Engineer: The site on this target, a metallopeptidase from the PVC group of bacteria, has a tryptophan on one of its helices. How does the starting minibinder meet it?

The target sequence is: MKAALLLSVLLWSAAPAPYPPTSRYERRHIEGWTVLVNRELLDEHAALAERVLRHLQNHLYRITFVVPAPALERLRQVPIWVEYKNRPEQHPCMCYHPSAAWLRANGFNPEKAGSVELAGAENFLKWTHDQPWMVFHELAHAYHHQVLGHGHPVIRRAYEQAKAGGAYDKVLHINGSTRQHYAMNNDKEYFAETAEAFFGTNDFYPFTRAELKQHDPEAYRMHERLWTEPFTPSRGAPADGATPSR

The starting binder is: MDIKYFFDKFGEEFRTEFKGQVEIMRTKPKDEAEEKAVKFVAEASKKHGFSFKENLALMMVLMEILEEIKAAQ

The two are predicted to dock like this:
Amino acid sequence: MKAALLLSVLLWSAAPAPYPPTSRYERRHIEGWTVLVNRELLDEHAALAERVLRHLQNHLYRITFVVPAPALERLRQVPIWVEYKNRPEQHPCMCYHPSAAWLRANGFNPEKAGSVELAGAENFLKWTHDQPWMVFHELAHAYHHQVLGHGHPVIRRAYEQAKAGGAYDKVLHINGSTRQHYAMNNDKEYFAETAEAFFGTNDFYPFTRAELKQHDPEAYRMHERLWTEPFTPSRGAPADGATPSR
Amino acid sequence: MDIKYFFDKFGEEFRTEFKGQVEIMRTKPKDEAEEKAVKFVAEASKKHGFSFKENLALMMVLMEILEEIKAAQ
Repeated sequence: MKAALLLSVLLWSAAPAPYPPTSRYERRHIEGWTVLVNRELLDEHAALAERVLRHLQNHLYRITFVVPAPALERLRQVPIWVEYKNRPEQHPCMCYHPSAAWLRANGFNPEKAGSVELAGAENFLKWTHDQPWMVFHELAHAYHHQVLGHGHPVIRRAYEQAKAGGAYDKVLHINGSTRQHYAMNNDKEYFAETAEAFFGTNDFYPFTRAELKQHDPEAYRMHERLWTEPFTPSRGAPADGATPSR
Repeated sequence: MDIKYFFDKFGEEFRTEFKGQVEIMRTKPKDEAEEKAVKFVAEASKKHGFSFKENLALMMVLMEILEEIKAAQ
């Protein structure tokens, strides 16, 4: 009786999660980011782990040169989770997780909500050749969600205008093919893809800042505003109620 | 993948279910509406056999609509 009760309590309290618990991750600090590295990667794939973490450091360091300081500090508050191979059919390389509820419902650690996940260590090394600002792409999703808010009217307007104008319907991809730009998938991908062009290099035309300015001047102006304005104090009205000369 | 992809692939039954979920999002507080949207995506994924990409895309579509609805209220 008492032995059966103790066994039931131990089984209940020790029930494994359908995912590695947060205690299975080693906390690192890389370029000002908190990086949670699955011990599986560190212990069982040490040479790969060293290359991945060095590569991630390089990609994070590049971001520190191009993003305005207040926005950069905010991006550094987004944790980065690093996996060896977390369900490769589902998460082939990197993603941003906005929803704890979704993570829970799909058998992922809900503590990854509000974080970037590097889900495929080998794919990260391979795919960043063609997508050299992939890390920033996912951090841009975090910024869009957490700082600007999904449904942001400036982003919505710029996306809808670009979609209606057809500017992204048929563009050069880095592999040499011509197809619809991934930015047309939704306004969130529009924001992240054009952010890569504005600050770095994208895998679709417009690839660079100069090309973005020419191709989609609304997106260019959007990024000039949205990475500084959230951190700019409001200007006060004149104390004396000055009358405009016009 | 946008909502047109889902309507084209999964048909009128899905379209009716989706519209019902959008009506729930109009009437419920944002946090409750998000929780119900997660359940809807899980149930629709099981019923219609969504890939992981389809599950994620539908979740993103619903969250976009929720943000638009709540911004307008």

Analyst: That tryptophan is the target's W102. The binder's third helix lays V38 against it, while the fourth adds F52, M59 and a hydrogen bond from N55. Farther along, binder E64 and E68 form salt bridges with target R156. All structures and effects on binding here are computed, not measured. Every mutation is in the binder, and each variant is compared with the reference, the best design so far.

Engineer: What does V38→A do? That valine rests on the target's A101 and W102.

Analyst: It brings a large predicted gain and becomes the reference. Alanine touches only A101, but binder A42 now meets target A105, and binder E35 lies against A101 and forms a salt bridge with target R104. The smaller side chain probably lets the helices sit closer.

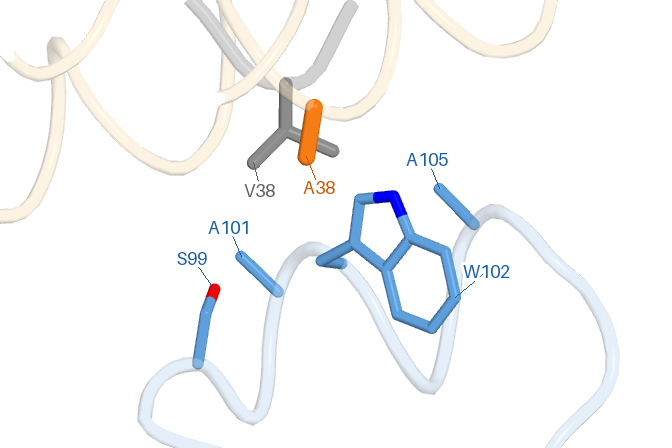
V38→A near target A101, W102 and A105, with the old side chain gray, the new one orange and target residues blue. The close-ups each come from a single predicted structure, whose polar contacts are dashed; only those that persist from model to model count as bonds in the text.

Engineer: How about F52→I/E64→L, on the fourth helix? F52 touches target Q90 and W102, while E64 pairs with target R156 and K188, close to the like charge of D187.

Analyst: The result is a predicted loss, so the reference stays. I52 keeps only Q90, and L64 finds no stable partner. Leucine cannot form salt bridges, which may matter, but the two effects are not separated.

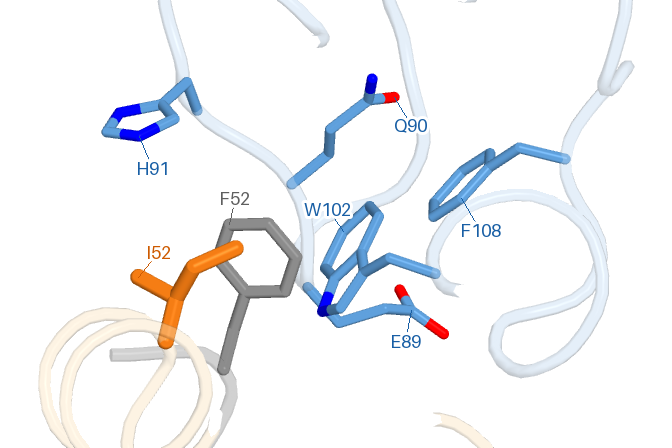
F52→I with target Q90, H91, W102 and F108.

Engineer: And M59→I/E67→I on that same helix? The methionine lies on target W102, and in the reference E67 pairs with target K188.

Analyst: That is a large predicted loss. I59 still touches W102, as binder N55 now does, and I67 trades the salt bridge for contact with target H150. Branched isoleucine may fit less well than flexible methionine, though either mutation could be responsible.

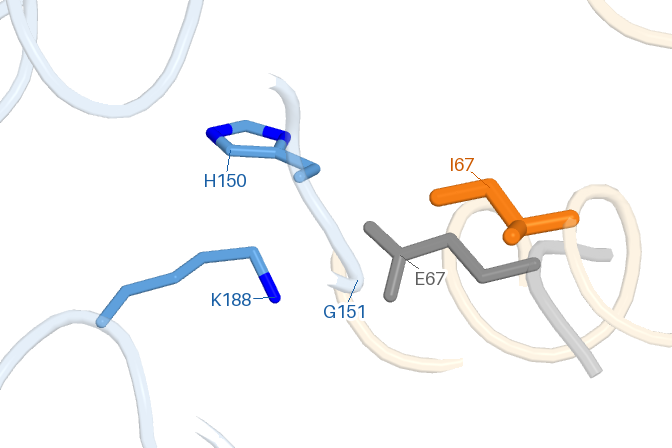
E67→I with target H150, G151 and K188.

Engineer: What happens with E35→F/F52→Q? E35 contacts the target's A101 and R104, and F52 its Q90 and W102.

Analyst: A large loss is predicted, and the binder has no reliable placement at all. With no contacts to read, I can only suspect that removing both a charge pair and an aromatic contact is too much.

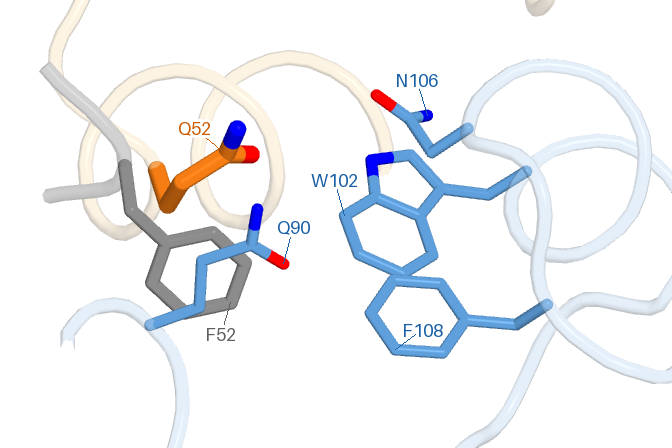
F52→Q with target Q90, W102, N106 and F108.

Engineer: Take E35→K alone, replacing the glutamate that lies on target A101 and pairs with R104.

Analyst: It gives a large predicted loss. Lysine only grazes A101, and the salt bridge is gone. Bringing a positive charge toward an arginine probably turns attraction into repulsion.

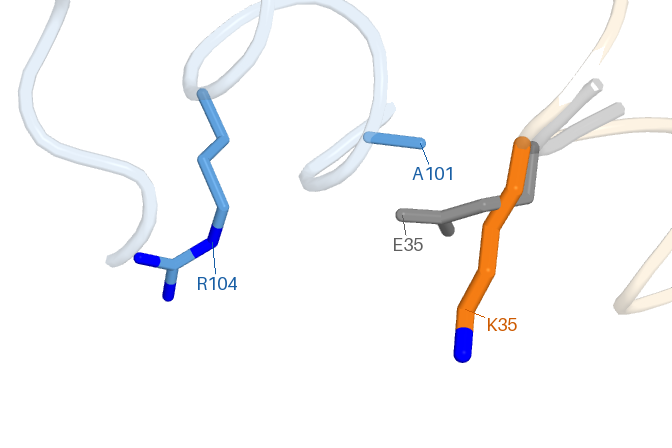
E35→K beside target A101 and R104.

Engineer: What about F52→R, swapping out the ring that sits against target Q90 and W102?

Analyst: Predicted binding is essentially unchanged, and the reference keeps its phenylalanine. Arginine stays against Q90 but leaves W102. That ring-to-ring contact seems dispensable, so its absence is a weak explanation for the earlier F52→I/E64→L result.

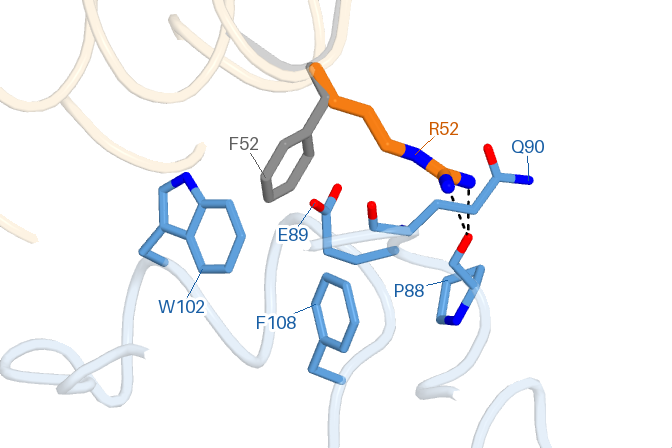
F52→R among target E89, Q90, W102 and F108.

Engineer: How does E35→Q fare? It makes an amide of the acid that contacts target A101 and R104.

Analyst: It comes out as a predicted loss, milder than with lysine. Glutamine skims A101 and forms no salt bridge, although binder N55 picks up contact with target W102. Since the shape is nearly the same, the missing charge is the likely cause.

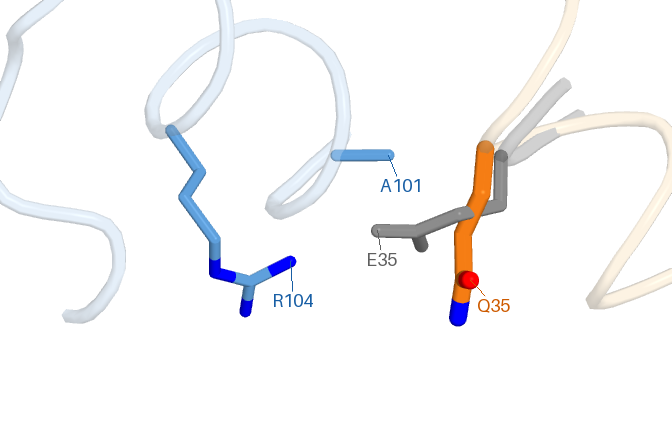
E35→Q beside target A101 and R104.

Engineer: And E35→R, in place of that same partner of target A101 and R104?

Analyst: The predicted loss is large. Arginine hardly reaches A101, and binder N55 settling against target W102 does not compensate. As with lysine, a positive side chain probably does worse than glutamine because R104 repels it.

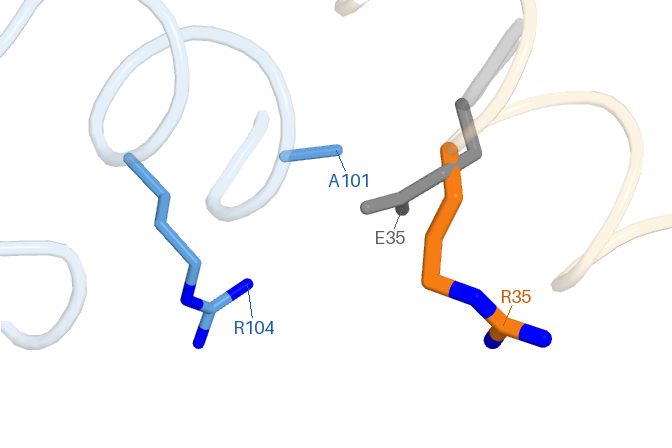
E35→R beside target A101 and R104.

Engineer: K39→E/E67→K reverses two charges. K39, on the third helix, only brushes target A105, while E67 pairs with target K188.

Analyst: There is no clear predicted change, so neither is kept. E39 remains marginal, and K67 hydrogen bonds to the backbone of target H150. Elsewhere, binder M1 makes a backbone hydrogen bond with target N185, N55 meets W102 and M60 meets P98. Either the bridge from E67 matters little or other changes offset its removal.

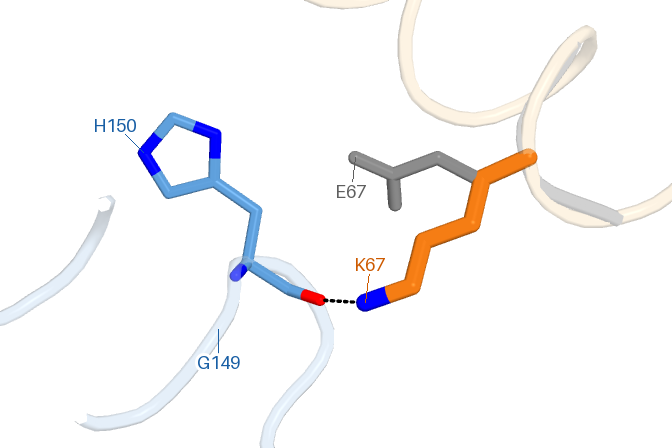
E67→K near target G149 and H150, with the old binder laid onto the new pose.

Engineer: What does E35→Y give, putting a ring where glutamate meets target A101 and R104?

Analyst: It gives a large predicted loss. Tyrosine makes scant contact with A101, and the binder shifts, bringing its F52 onto target P92 and its N55 onto W102. The ring offers no negative charge and may also be too bulky here.

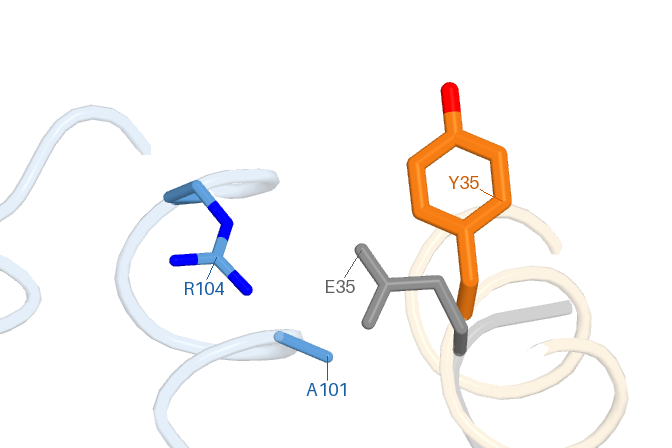
E35→Y beside target A101 and R104.

Engineer: Consider F52→L/N55→R. F52 lies on target Q90 and W102, and N55 hydrogen bonds to target W102 and N106.

Analyst: Together they produce a large predicted loss. L52 actually touches more of the target, adding E89 and F108, and binder A38 reaches W102. But R55 keeps only the bond to N106. I suspect the long arginine cannot replace asparagine's bond to the tryptophan, though no variant tests it alone.

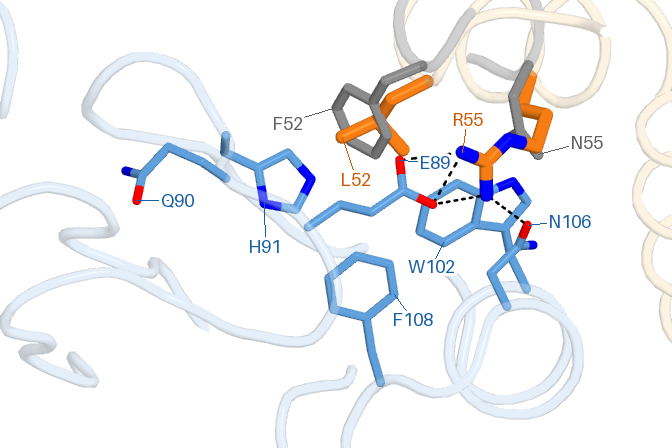
F52→L/N55→R with target Q90, W102, N106 and F108.

Engineer: How about T27→E/E64→D? T27, on the second helix, has no lasting target contact. E64 pairs with target R156 and K188, near D187.

Analyst: This is a predicted gain, and both mutations enter the reference. E27 stays clear of the target. D64 gives up R156, keeps K188 and remains near D187. Binder M1 hydrogen bonds through its backbone to target N185, while N55 meets W102 and M63 meets S99. The shorter acid may let the helix settle better, but E27 could contribute indirectly.

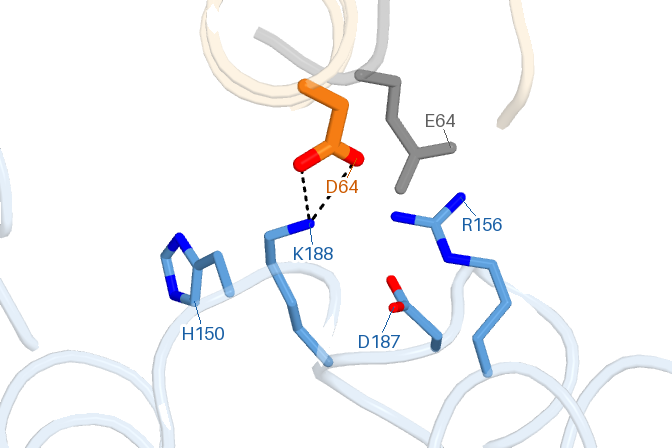
E64→D among target H150, R156, D187 and K188.

Engineer: What does E35→Y do on this new reference, where the glutamate still contacts target A101 and R104?

Analyst: Again the prediction is a large loss. Tyrosine scarcely touches A101, and a new contact between binder F52 and target F108 does not rescue it. The repeat suggests a local problem, most likely the missing salt bridge and added bulk.

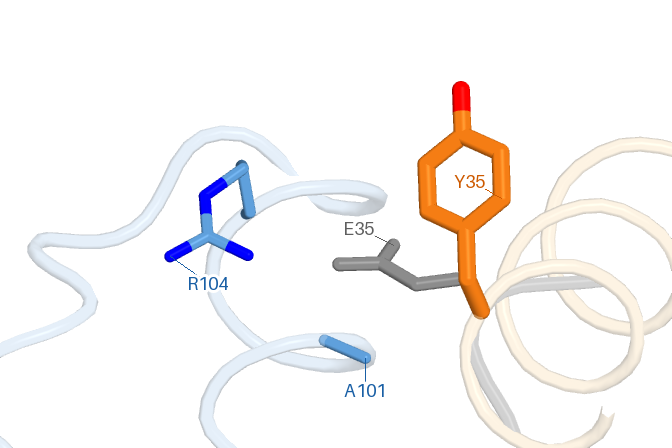
E35→Y in the updated reference, beside target A101 and R104.

Engineer: And E34→D/E35→Q, on the third helix? E34 hydrogen bonds to target S99 and lies on A101, next to E35 with its A101 and R104 contacts.

Analyst: The pair registers a predicted loss. D34 only brushes S99 and A101, perhaps being too short for the hydrogen bond, and Q35 grazes A101 without bridging to R104. Glutamine alone was already unfavorable, so the cost of the aspartate is uncertain.

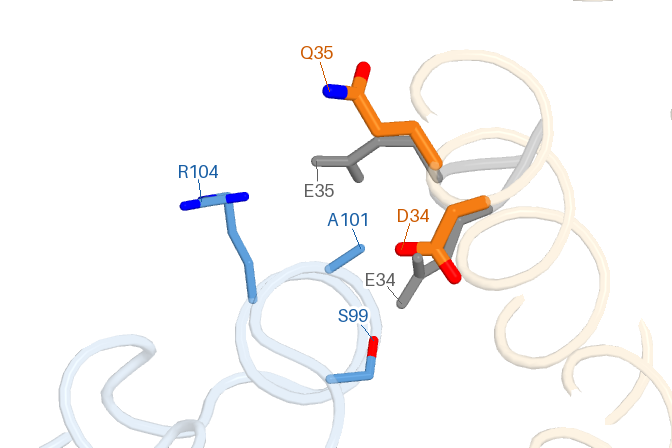
E34→D/E35→Q with target S99, A101 and R104.

Engineer: What about E34→I/K39→D? E34 contacts target S99 and A101, whereas K39 just skims A105.

Analyst: A predicted loss follows. I34 grazes S99 and A101, and D39 stays marginal at A105. Binder F52 gains target F108, but E35 slips off A101 and M63 off S99. Isoleucine's side chain cannot hydrogen bond, so position 34 is the likelier cause, although it is not isolated.

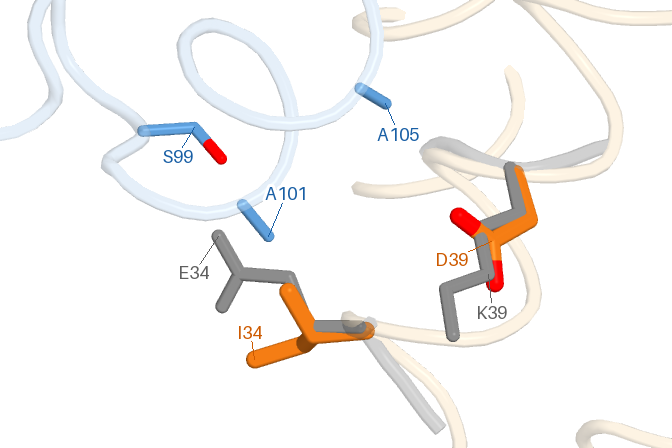
E34→I/K39→D with target S99, A101 and A105.

Engineer: How does K28→Y/L56→H turn out? K28 is in a loop with no stable target contact, and L56, on the fourth helix, rests on target W102.

Analyst: It yields a predicted gain and becomes the reference. Y28 also stays off the target. H56 keeps the contact with W102 and adds a hydrogen bond to the backbone of target Y96. A ring that can both pack and hydrogen bond plausibly suits this spot, though the tyrosine may share the credit.

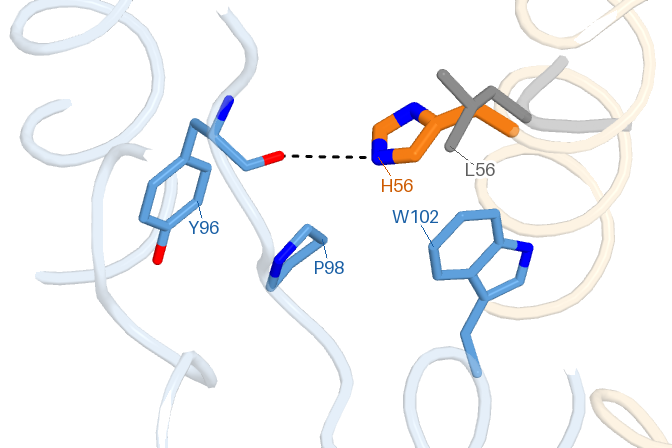
L56→H with target Y96, P98 and W102.

Engineer: What if A38→V restores the original residue, where alanine now touches target A101?

Analyst: That causes a large predicted loss. Valine reaches W102 as well as A101, but binder E35 loses contact with A101, A42 with A105, and N55 with W102. Its extra bulk seems to wedge the surfaces apart, mirroring the V38→A result.

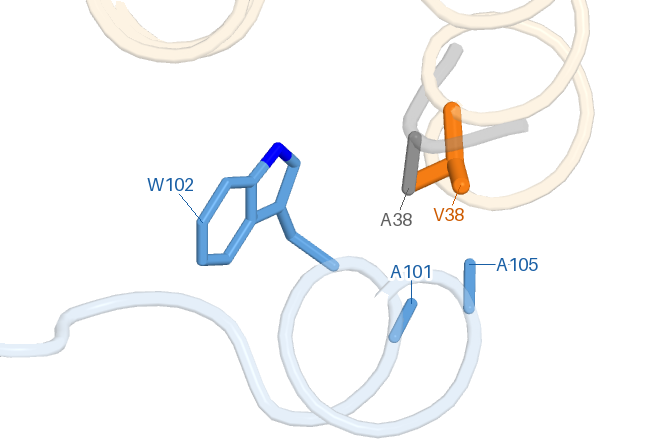
A38→V with target A101, W102 and A105.

Engineer: And V41→I/D64→E? V41, on the third helix, lightly touches target W102, and D64 pairs with target K188, near D187.

Analyst: The outcome is a large predicted loss, so the reference stands. I41 now presses on W102, E64 regains target R156 alongside K188, and binder M59 meets target P98. These added contacts do not explain the result. Crowding at the tryptophan or a poorer fit of the longer acid could, but they are not tested separately.

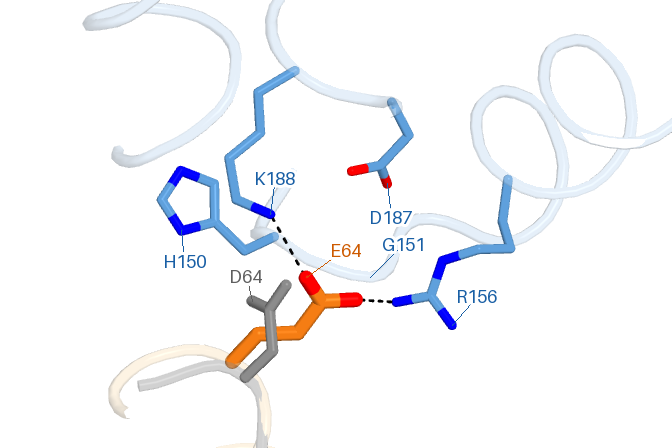
D64→E among target H150, R156, D187 and K188.

Engineer: Which design is best overall, then?

Analyst: The one carrying T27→E/K28→Y/V38→A/L56→H/E64→D, with a confidently modelled interface and a large predicted gain over the start.

Its sequence is: MDIKYFFDKFGEEFRTEFKGQVEIMREYPKDEAEEKAAKFVAEASKKHGFSFKENHALMMVLMDILEEIKAAQ

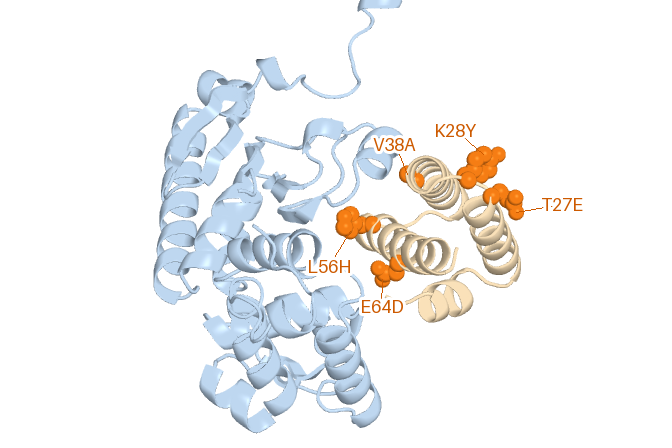
The final complex, with the target pale blue, the binder pale orange and the side chains that differ from the start as orange spheres.

Engineer: What does this target want from a binder?

Analyst: The predictions most clearly favor two features of the binder's third helix: a small alanine at 38, facing target A101, and glutamate at 35, paired with target R104. Beside them, E34 hydrogen bonds to target S99 and A42 rests on A105.

On the fourth helix, the favored design surrounds target W102 with F52, N55, H56 and M59. Asparagine and histidine combine packing with hydrogen bonds, N55 to W102 and N106, and H56 to the Y96 backbone. Position 52 has some latitude, since it tolerates arginine. Binder M60 and M63 cover target P98, while the acids D2, D64 and E68 pair with target K163, K188 and R156, respectively. The preferences for E34, N55, H56, M59 and the shorter acid at 64 are tentative, because they come from paired mutations.

The predictions argue against extra bulk at 38, against neutral or positive replacements at 35 and, less certainly, against enlarging 41 or 55. They appear to reward a close fit with well-placed charges and hydrogen bonds more than simply adding contacts.